# Fitting a nanobody to a ferredoxin

A valine sat in a loop of our target, a ferredoxin from Actinomycetes, with a proline on one side and an aspartate on the other. Our nanobody was positioned over it. Every structure and outcome here was predicted by a model, and none was verified experimentally.

The target: MAYVVTEACIDVQDRACMEECPVDCIYPGERMMYIHPDECVDCGKCMPACPSEAIHWEHKMPPEHQDFVEANALFVREQGFSGGGEDADPADGDHPIVARRRPR

The starting nanobody: QVQLQESGGGLVQPGGSLRLSCAASGFPLSSYSMYWVRQAPEKGLEWVSTIKSRTGKIYYKDSVKGRFTVSRDNAKNTLYLQMNSLKPEDAAQYYCAKRGKGRLGGERPFDSRGQGTQVTVSS

Computed backbone of the complex, before any changes:
Amino acid sequence: MAYVVTEACIDVQDRACMEECPVDCIYPGERMMYIHPDECVDCGKCMPACPSEAIHWEHKMPPEHQDFVEANALFVREQGFSGGGEDADPADGDHPIVARRRPR
Amino acid sequence: QVQLQESGGGLVQPGGSLRLSCAASGFPLSSYSMYWVRQAPEKGLEWVSTIKSRTGKIYYKDSVKGRFTVSRDNAKNTLYLQMNSLKPEDAAQYYCAKRGKGRLGGERPFDSRGQGTQVTVSS
């Protein structure tokens, strides 16, 4: 199980979650931050750090955000992120459910 | 080449203490985030603690906080884990691990670790 970044992060990307992650498993897309589920250690420190309250624990995921569980996982795996968080190369775009959201 | 060598494990009674060492070679310890992880028999790797390279902030798994202390000696290029008030559930093979920088390609976290050192807690 992992923590998951959801809709409220889109076009905000405060990045406090990256600073609090002890294993640096949170990666920036163009519009949203993404948590790598295979790297996450379930410490939970990212959730209270997010000012937009965008981060939820997978076990307590609101039904309206369930699609973000897959979005976090597929995006980071398809981008090939492996370590580094803020030191990782910038991602190309976002997962489709994020990318198709109208910008403000 | 990058190498990590853990030592300092052993047999202790509940409530006892051990100090683990992680000697690093091939890279400066202070330039990378470093982790302590552990693995009990028939279990996966469990994260124990982190020291982050950029901030120097130290994080602990809740179950060891207050009992374990991470430190490093940059002159000796060595990371330490002081373990106090040891419990039977702390028994495991302990590893230090180095976080990679700028690498992509699906490498899992904690793959860059040493051979480990055994901690056994029994009366």
């Amino acid at each position: 199980m992992a923590y998951v970044v959801t809709e409220a992060c889109i076009d905000v990307q405060d990045r406090a979650c990256m600073e609090e992650c002890p294993v640096d498993c949170i990666y920036p897309g163009e519009r949203m931050m993404y948590i790598h589920p295979d790297e996450c250690v379930d410490c939970g420190k990212c959730m209270p750090a997010c000012p937009s309250e965008a981060i939820h624990w997978e076990h307590k995921m609101p039904p309206e955000h369930q699609d973000f569980v897959e979005a976090n996982a597929l995006f980071v795996r398809e981008q090939g992120f492996s370590g580094g968080g803020e030191d990782a190369d910038p991602a190309d775009g976002d997962h489709p459910i994020v990318a198709r959201r109208r910008p403000r | 080449q990058v190498q990590l060598q853990e030592s300092g494990g052993g047999l202790v009674q509940p409530g006892g203490s051990l100090r683990l060492s992680c000697a690093a070679s091939g890279f400066p310890l202070s330039s990378y985030s470093m982790y302590w992880v552990r693995q009990a028999p028939e279990k996966g790797l469990e994260w124990v603690s982190t020291i982050k390279s950029r901030t120097g902030k130290i994080y602990y798994k809740d179950s060891v906080k207050g009992r374990f202390t991470v430190s490093r000696d940059n002159a000796k290029n060595t990371l330490y884990l002081q373990m106090n008030s040891l419990k039977p559930e702390d028994a495991a093979q302990y590893y230090c691990a180095k976080r990679g920088k700028g690498r992509l390609g699906g490498e899992r976290p904690f793959d860059s670790r040493g051979q480990g050192t055994q901690v056994t807690v029994s009366s």

Numbering ran sequentially along each chain, not by an antibody scheme. That valine, target Val23, initially lay against binder Tyr35, Trp47 and Phe110. Each replacement was made in the working design, the best nanobody so far, within the binding loops CDR1 to CDR3.

## Design 1: Arg54Lys

Arg54Lys, in CDR2, came out ahead in the prediction and became the working design. The arginine had formed salt bridges with target Glu86 and Asp87. Lysine, still positive, kept the Asp87 bridge and rested against Glu86. Elsewhere, new hydrogen bonds reached the target backbone at Val23 and Ser82, which may have helped.

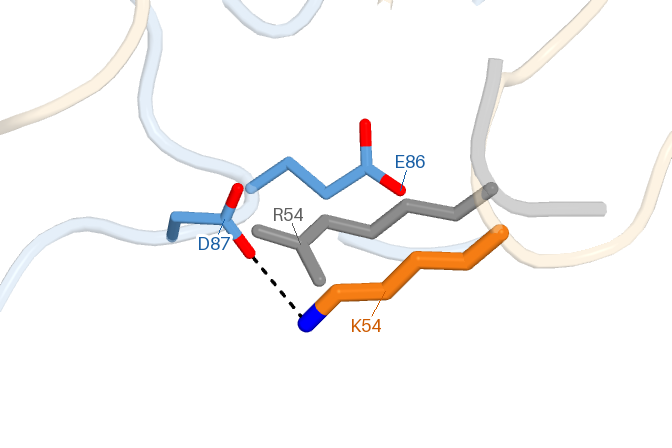
Arg54Lys beside target Glu86 and Asp87, with the old side chain gray, the new one orange and target residues blue. Each close-up shows one of several predicted models, with close polar atoms joined by dashes; only those that persist from model to model count as bonds in the text.

## Design 2: Lys54Asn/Arg103Val

Lys54Asn/Arg103Val underperformed in silico and was dropped. Neutral asparagine hydrogen-bonded to target Glu86 but gave up the Asp87 salt bridge. In CDR3, Arg103 had lain along target Phe81, Ala88 and Ala91, whereas valine only grazed the surface. Either loss could have been responsible.

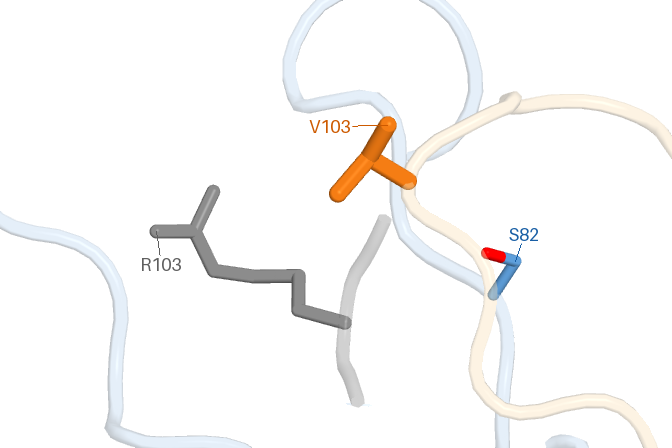
Arg103Val near target Ser82, with the old binder laid onto the new pose.

## Design 3: Lys52Arg/Lys57Arg/Glu107Arg

Lys52Arg/Lys57Arg/Glu107Arg was favored by the calculation and carried forward. In CDR2, Arg52 added salt bridges to target Asp24 and Glu86, while Arg57 kept the bridge to target Glu20 and added a bond to the Glu19 backbone. Position 107, in CDR3, still hardly made contact. Arginine's broad, positive tip plausibly suited this acidic surface, though no single replacement could be credited.

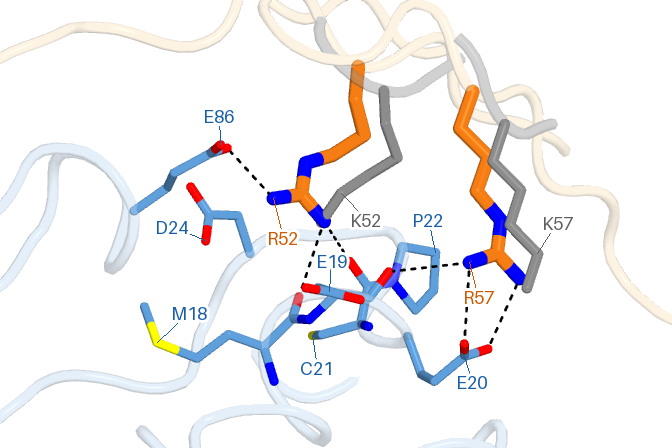
Lys52Arg/Lys57Arg with target Glu19, Glu20, Asp24 and Glu86.

## Design 4: Ser33Arg

Ser33Arg, in CDR1, came out far behind in the prediction. Serine had made no lasting contact, and the arginine reached target Asp24 and Glu86. But binder Arg52 lost its hold on target Cys21 and Asp24, suggesting that the two arginines competed for one spot.

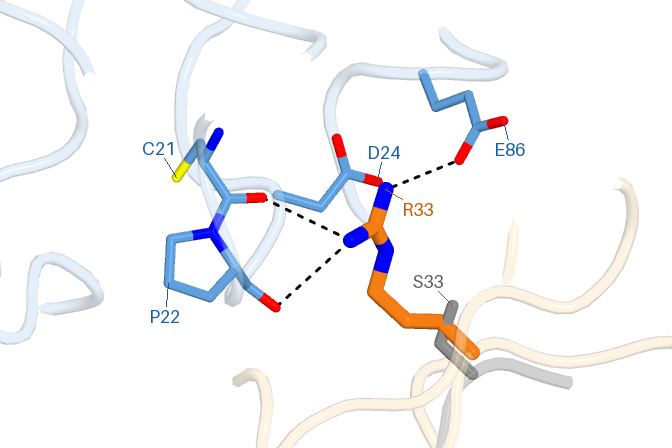
Ser33Arg with target Cys21, Pro22, Asp24 and Glu86.

## Design 5: Arg52Lys/Arg99Glu

Arg52Lys/Arg99Glu was disfavored by the calculation. Lysine preserved the salt bridges at position 52. In CDR3, however, Arg99 had bonded to target Val23, Asp24, Tyr27 and Glu39, and glutamate instead put a negative charge beside Asp24. Lost bonds and repulsion seemed the likelier cause, although the replacements were not separated.

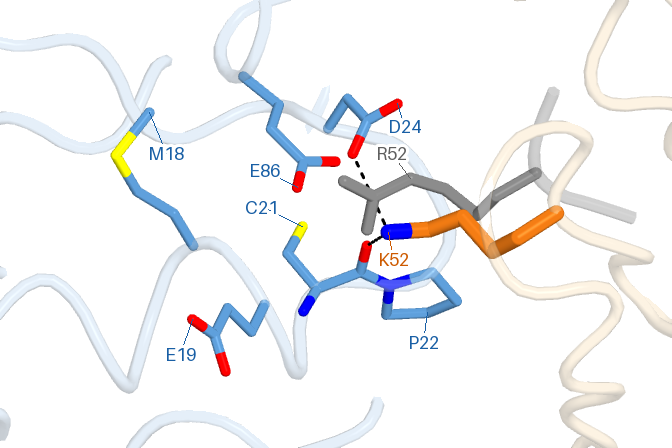
Arg52Lys with target Met18, Cys21, Asp24 and Glu86.

## Design 6: Leu104Asp

Leu104Asp, in CDR3, outperformed the working design in silico and took its place. Leucine had lacked a steady partner, but aspartate hydrogen-bonded to target Ser82 through both backbone and side chain. Binder Gly102 also gained a backbone bond to target Gly83, so the small polar residue may have helped settle the loop.

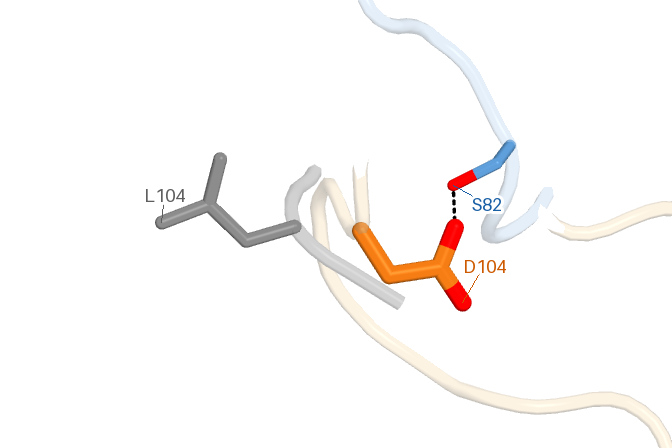
Leu104Asp beside target Ser82.

## Design 7: Gly102Ser

With Gly102Ser, the nanobody came out behind in the prediction. Glycine's backbone had bonded to target Ser82 and Gly83; serine held neither, and neighboring binder Arg103 lost contacts too. Perhaps this arrangement of CDR3 relied on glycine's flexibility.

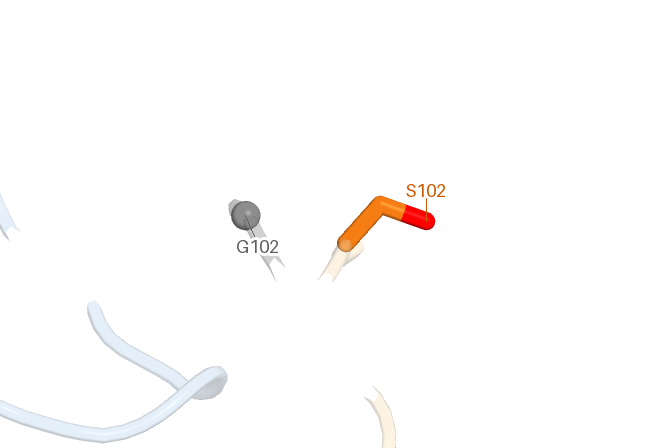
Gly102Ser, with no target residue close enough to draw.

## Design 8: Arg52Ser

Arg52Ser was strongly disfavored by the calculation. The arginine had bridged target Asp24 and Glu86 and bonded to the Cys21 backbone. Short, uncharged serine kept none of this. Coming alone, the replacement argued that this CDR2 position needed reach, positive charge or both.

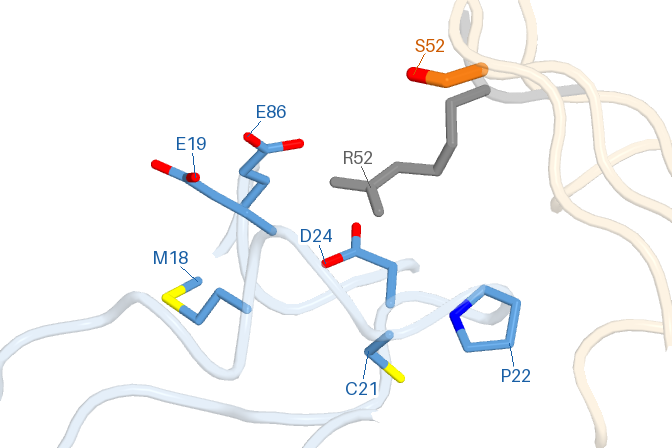
Arg52Ser with target Cys21, Asp24 and Glu86.

## Design 9: Arg107Asn

Arg107Asn finished about level in the prediction, so arginine stayed. It had only brushed target Glu39 and Ser82, while asparagine nestled against Ser82. Binder Arg108 gained a salt bridge to target Asp38, but binder Asp104 lost a hydrogen bond to target Ser82. Gains and losses possibly canceled.

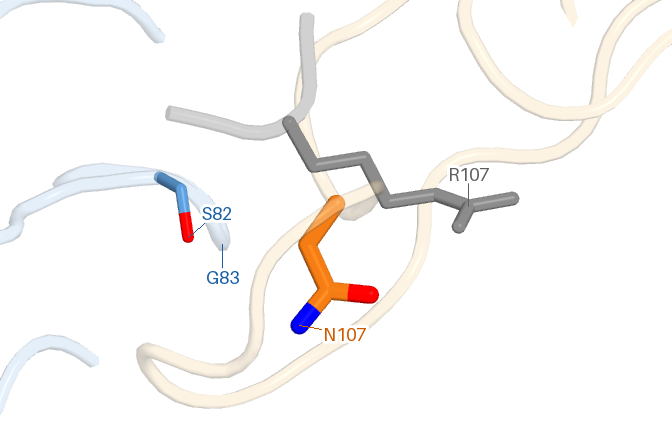
Arg107Asn near target Ser82 and Gly83, with the old binder laid onto the new pose.

## Design 10: Arg99Gln

Arg99Gln underperformed in silico. Glutamine still bonded to the backbone of target Val23 and lay against Gly83 and Gly84, but the Glu39 salt bridge and the bonds to Tyr27 and Ser82 disappeared. Even without charge repulsion, a shorter polar side chain apparently could not do arginine's job.

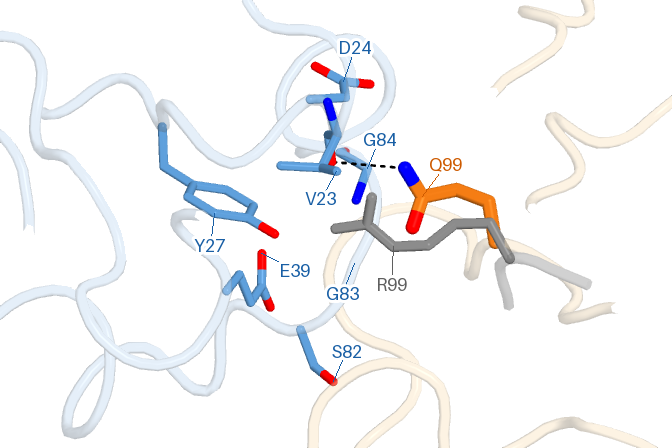
Arg99Gln with target Val23, Tyr27, Glu39, Gly83 and Gly84.

## Design 11: Ile58Thr/Arg103Glu

Ile58Thr/Arg103Glu came out ahead in the prediction, and both replacements were kept. Position 58, in CDR2, had no stable contact before or after, and Glu103 abandoned arginine's contacts with target Gly80, Phe81, Asp89 and Pro90. Meanwhile binder Arg107 settled onto target Ser82 and Gly83. That shift may have compensated, but the replaced residues' own contacts did not explain the gain.

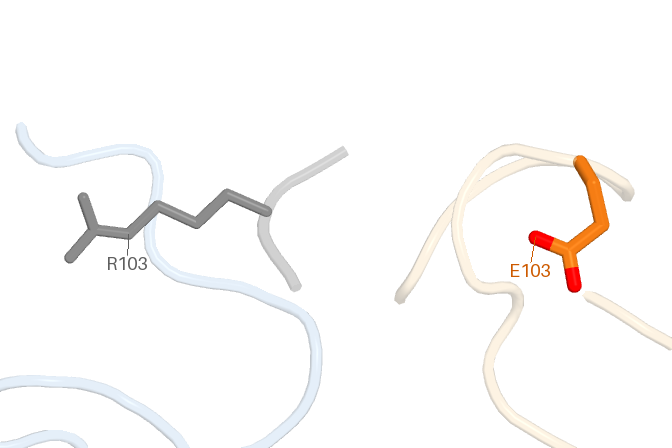
Arg103Glu, with the old binder laid onto the new pose and no target residue close enough to draw.

## Design 12: Arg107Leu/Arg108His

The CDR3 pair Arg107Leu/Arg108His was disfavored by the calculation. Leucine lost the backbone hydrogen bonds to target Ser82 and Gly83. Histidine stayed against target Glu39 but traded the Asp38 salt bridge for a bond to its backbone. Removing positive charge near these acids probably hurt, though each replacement's share was unclear.

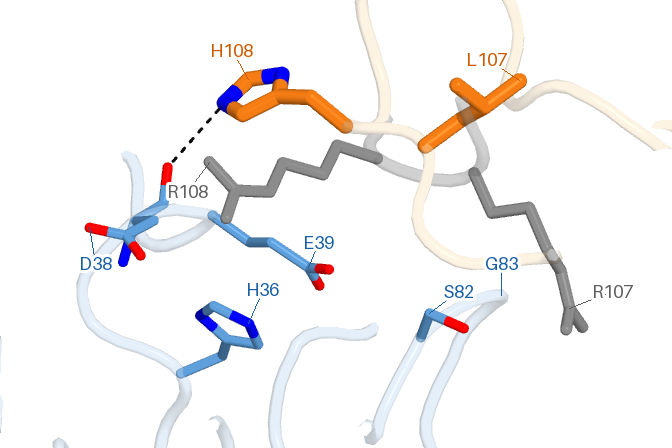
Arg107Leu/Arg108His with target Asp38, Glu39, Ser82 and Gly83.

## Design 13: Thr50Leu/Arg99Tyr/Phe110Leu

Thr50Leu/Arg99Tyr/Phe110Leu fell far behind in the prediction. Previously, Thr50 in CDR2 had bonded to target Pro22, Arg99 had held its polar network, and Phe110 in CDR3 had covered target Val23 and Val41. The new nanobody could not be placed reliably, so its contacts offered no explanation.

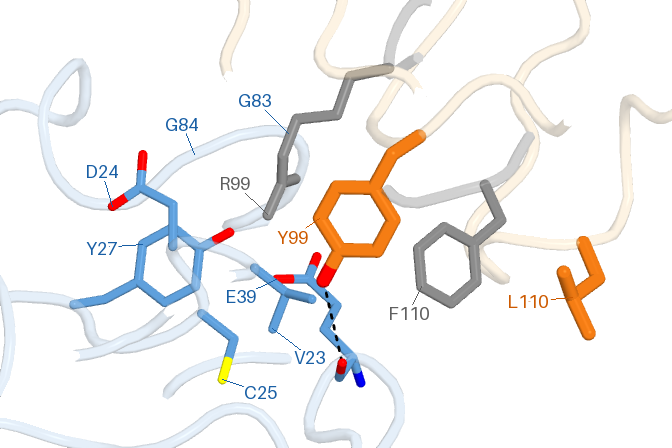
Arg99Tyr/Phe110Leu with target Val23, Asp24, Tyr27 and Glu39.

## Design 14: Arg108Leu

Arg108Leu underperformed by a wide margin in silico. Arginine had rested on target Asp38 and Glu39, pairing its charge with Asp38. Leucine scarcely reached either, and binder Arg107 let go of target Gly83. A greasy side chain seemed poorly matched to this acidic patch.

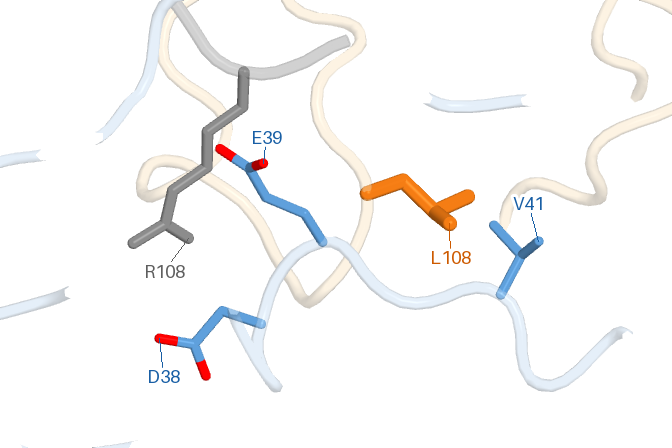
Arg108Leu near target Asp38, Glu39 and Val41, with the old binder laid onto the new pose.

## Design 15: Phe110Tyr

Phe110Tyr was heavily disfavored by the calculation. Phenylalanine had sat against target Val23 and Val41, but tyrosine only skimmed them, and binder Arg107 and Arg108 lost contacts as well. The added hydroxyl was presumably too polar or too bulky beside the valines.

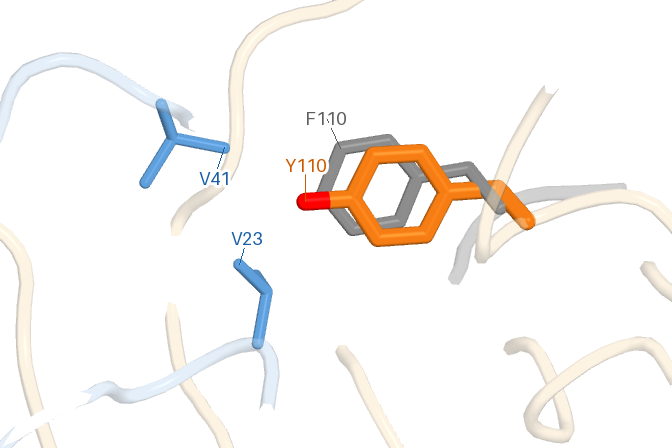
Phe110Tyr beside target Val23 and Val41.

## Design 16: Arg52Lys/Arg57Lys

Arg52Lys/Arg57Lys, restoring the original CDR2 lysines, came out behind in the prediction. Lys52 bridged to target Asp24 instead of Glu86 and even added contacts. Lys57 kept its bridge to target Glu20 but lost the Glu19 backbone bond, and binder Arg107 slipped off target Gly83. With charge unchanged, arginine's shape may have mattered, though the contacts were inconclusive.

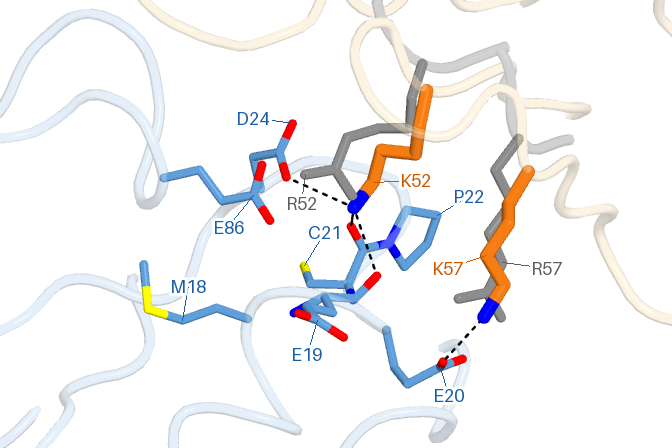
Arg52Lys/Arg57Lys with target Glu19, Glu20, Asp24 and Glu86.

## What the target wanted

Design 11 was the best overall, far ahead of the start in the prediction and with a confidently modelled interface. It carried Lys52Arg/Arg54Lys/Lys57Arg/Ile58Thr/Arg103Glu/Leu104Asp/Glu107Arg.

Its sequence: QVQLQESGGGLVQPGGSLRLSCAASGFPLSSYSMYWVRQAPEKGLEWVSTIRSKTGRTYYKDSVKGRFTVSRDNAKNTLYLQMNSLKPEDAAQYYCAKRGKGEDGGRRPFDSRGQGTQVTVSS

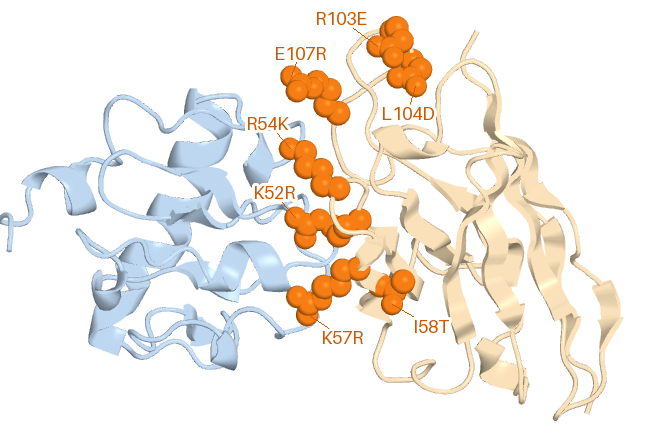
The final complex, target pale blue and binder pale orange, with side chains that differ from the start as orange spheres.

So what did the predictions favor? At the center, they favored nonpolar cover for target Pro22, Val23 and Val41, with phenylalanine at binder position 110. Binder Tyr35, Trp47, Thr50, Tyr59 and Pro109 shared that surface, although none was varied alone.

Around it, they favored long, positive side chains facing the target's acids: binder Arg52 at Glu86, Lys54 at Asp87, Arg57 at Glu20, Arg99 at Glu39 and Arg108 at Asp38. They also preferred glycine at binder position 102 and aspartate at 104, with the CDR3 backbone meeting target Ser82 and Gly83.

The things to avoid were removing the positive charge at binder position 52, 99 or 108, adding a hydroxyl at 110, and crowding in another arginine at 33. In these predictions, positive charge appeared to pay where it reached an acid without displacing a neighbor.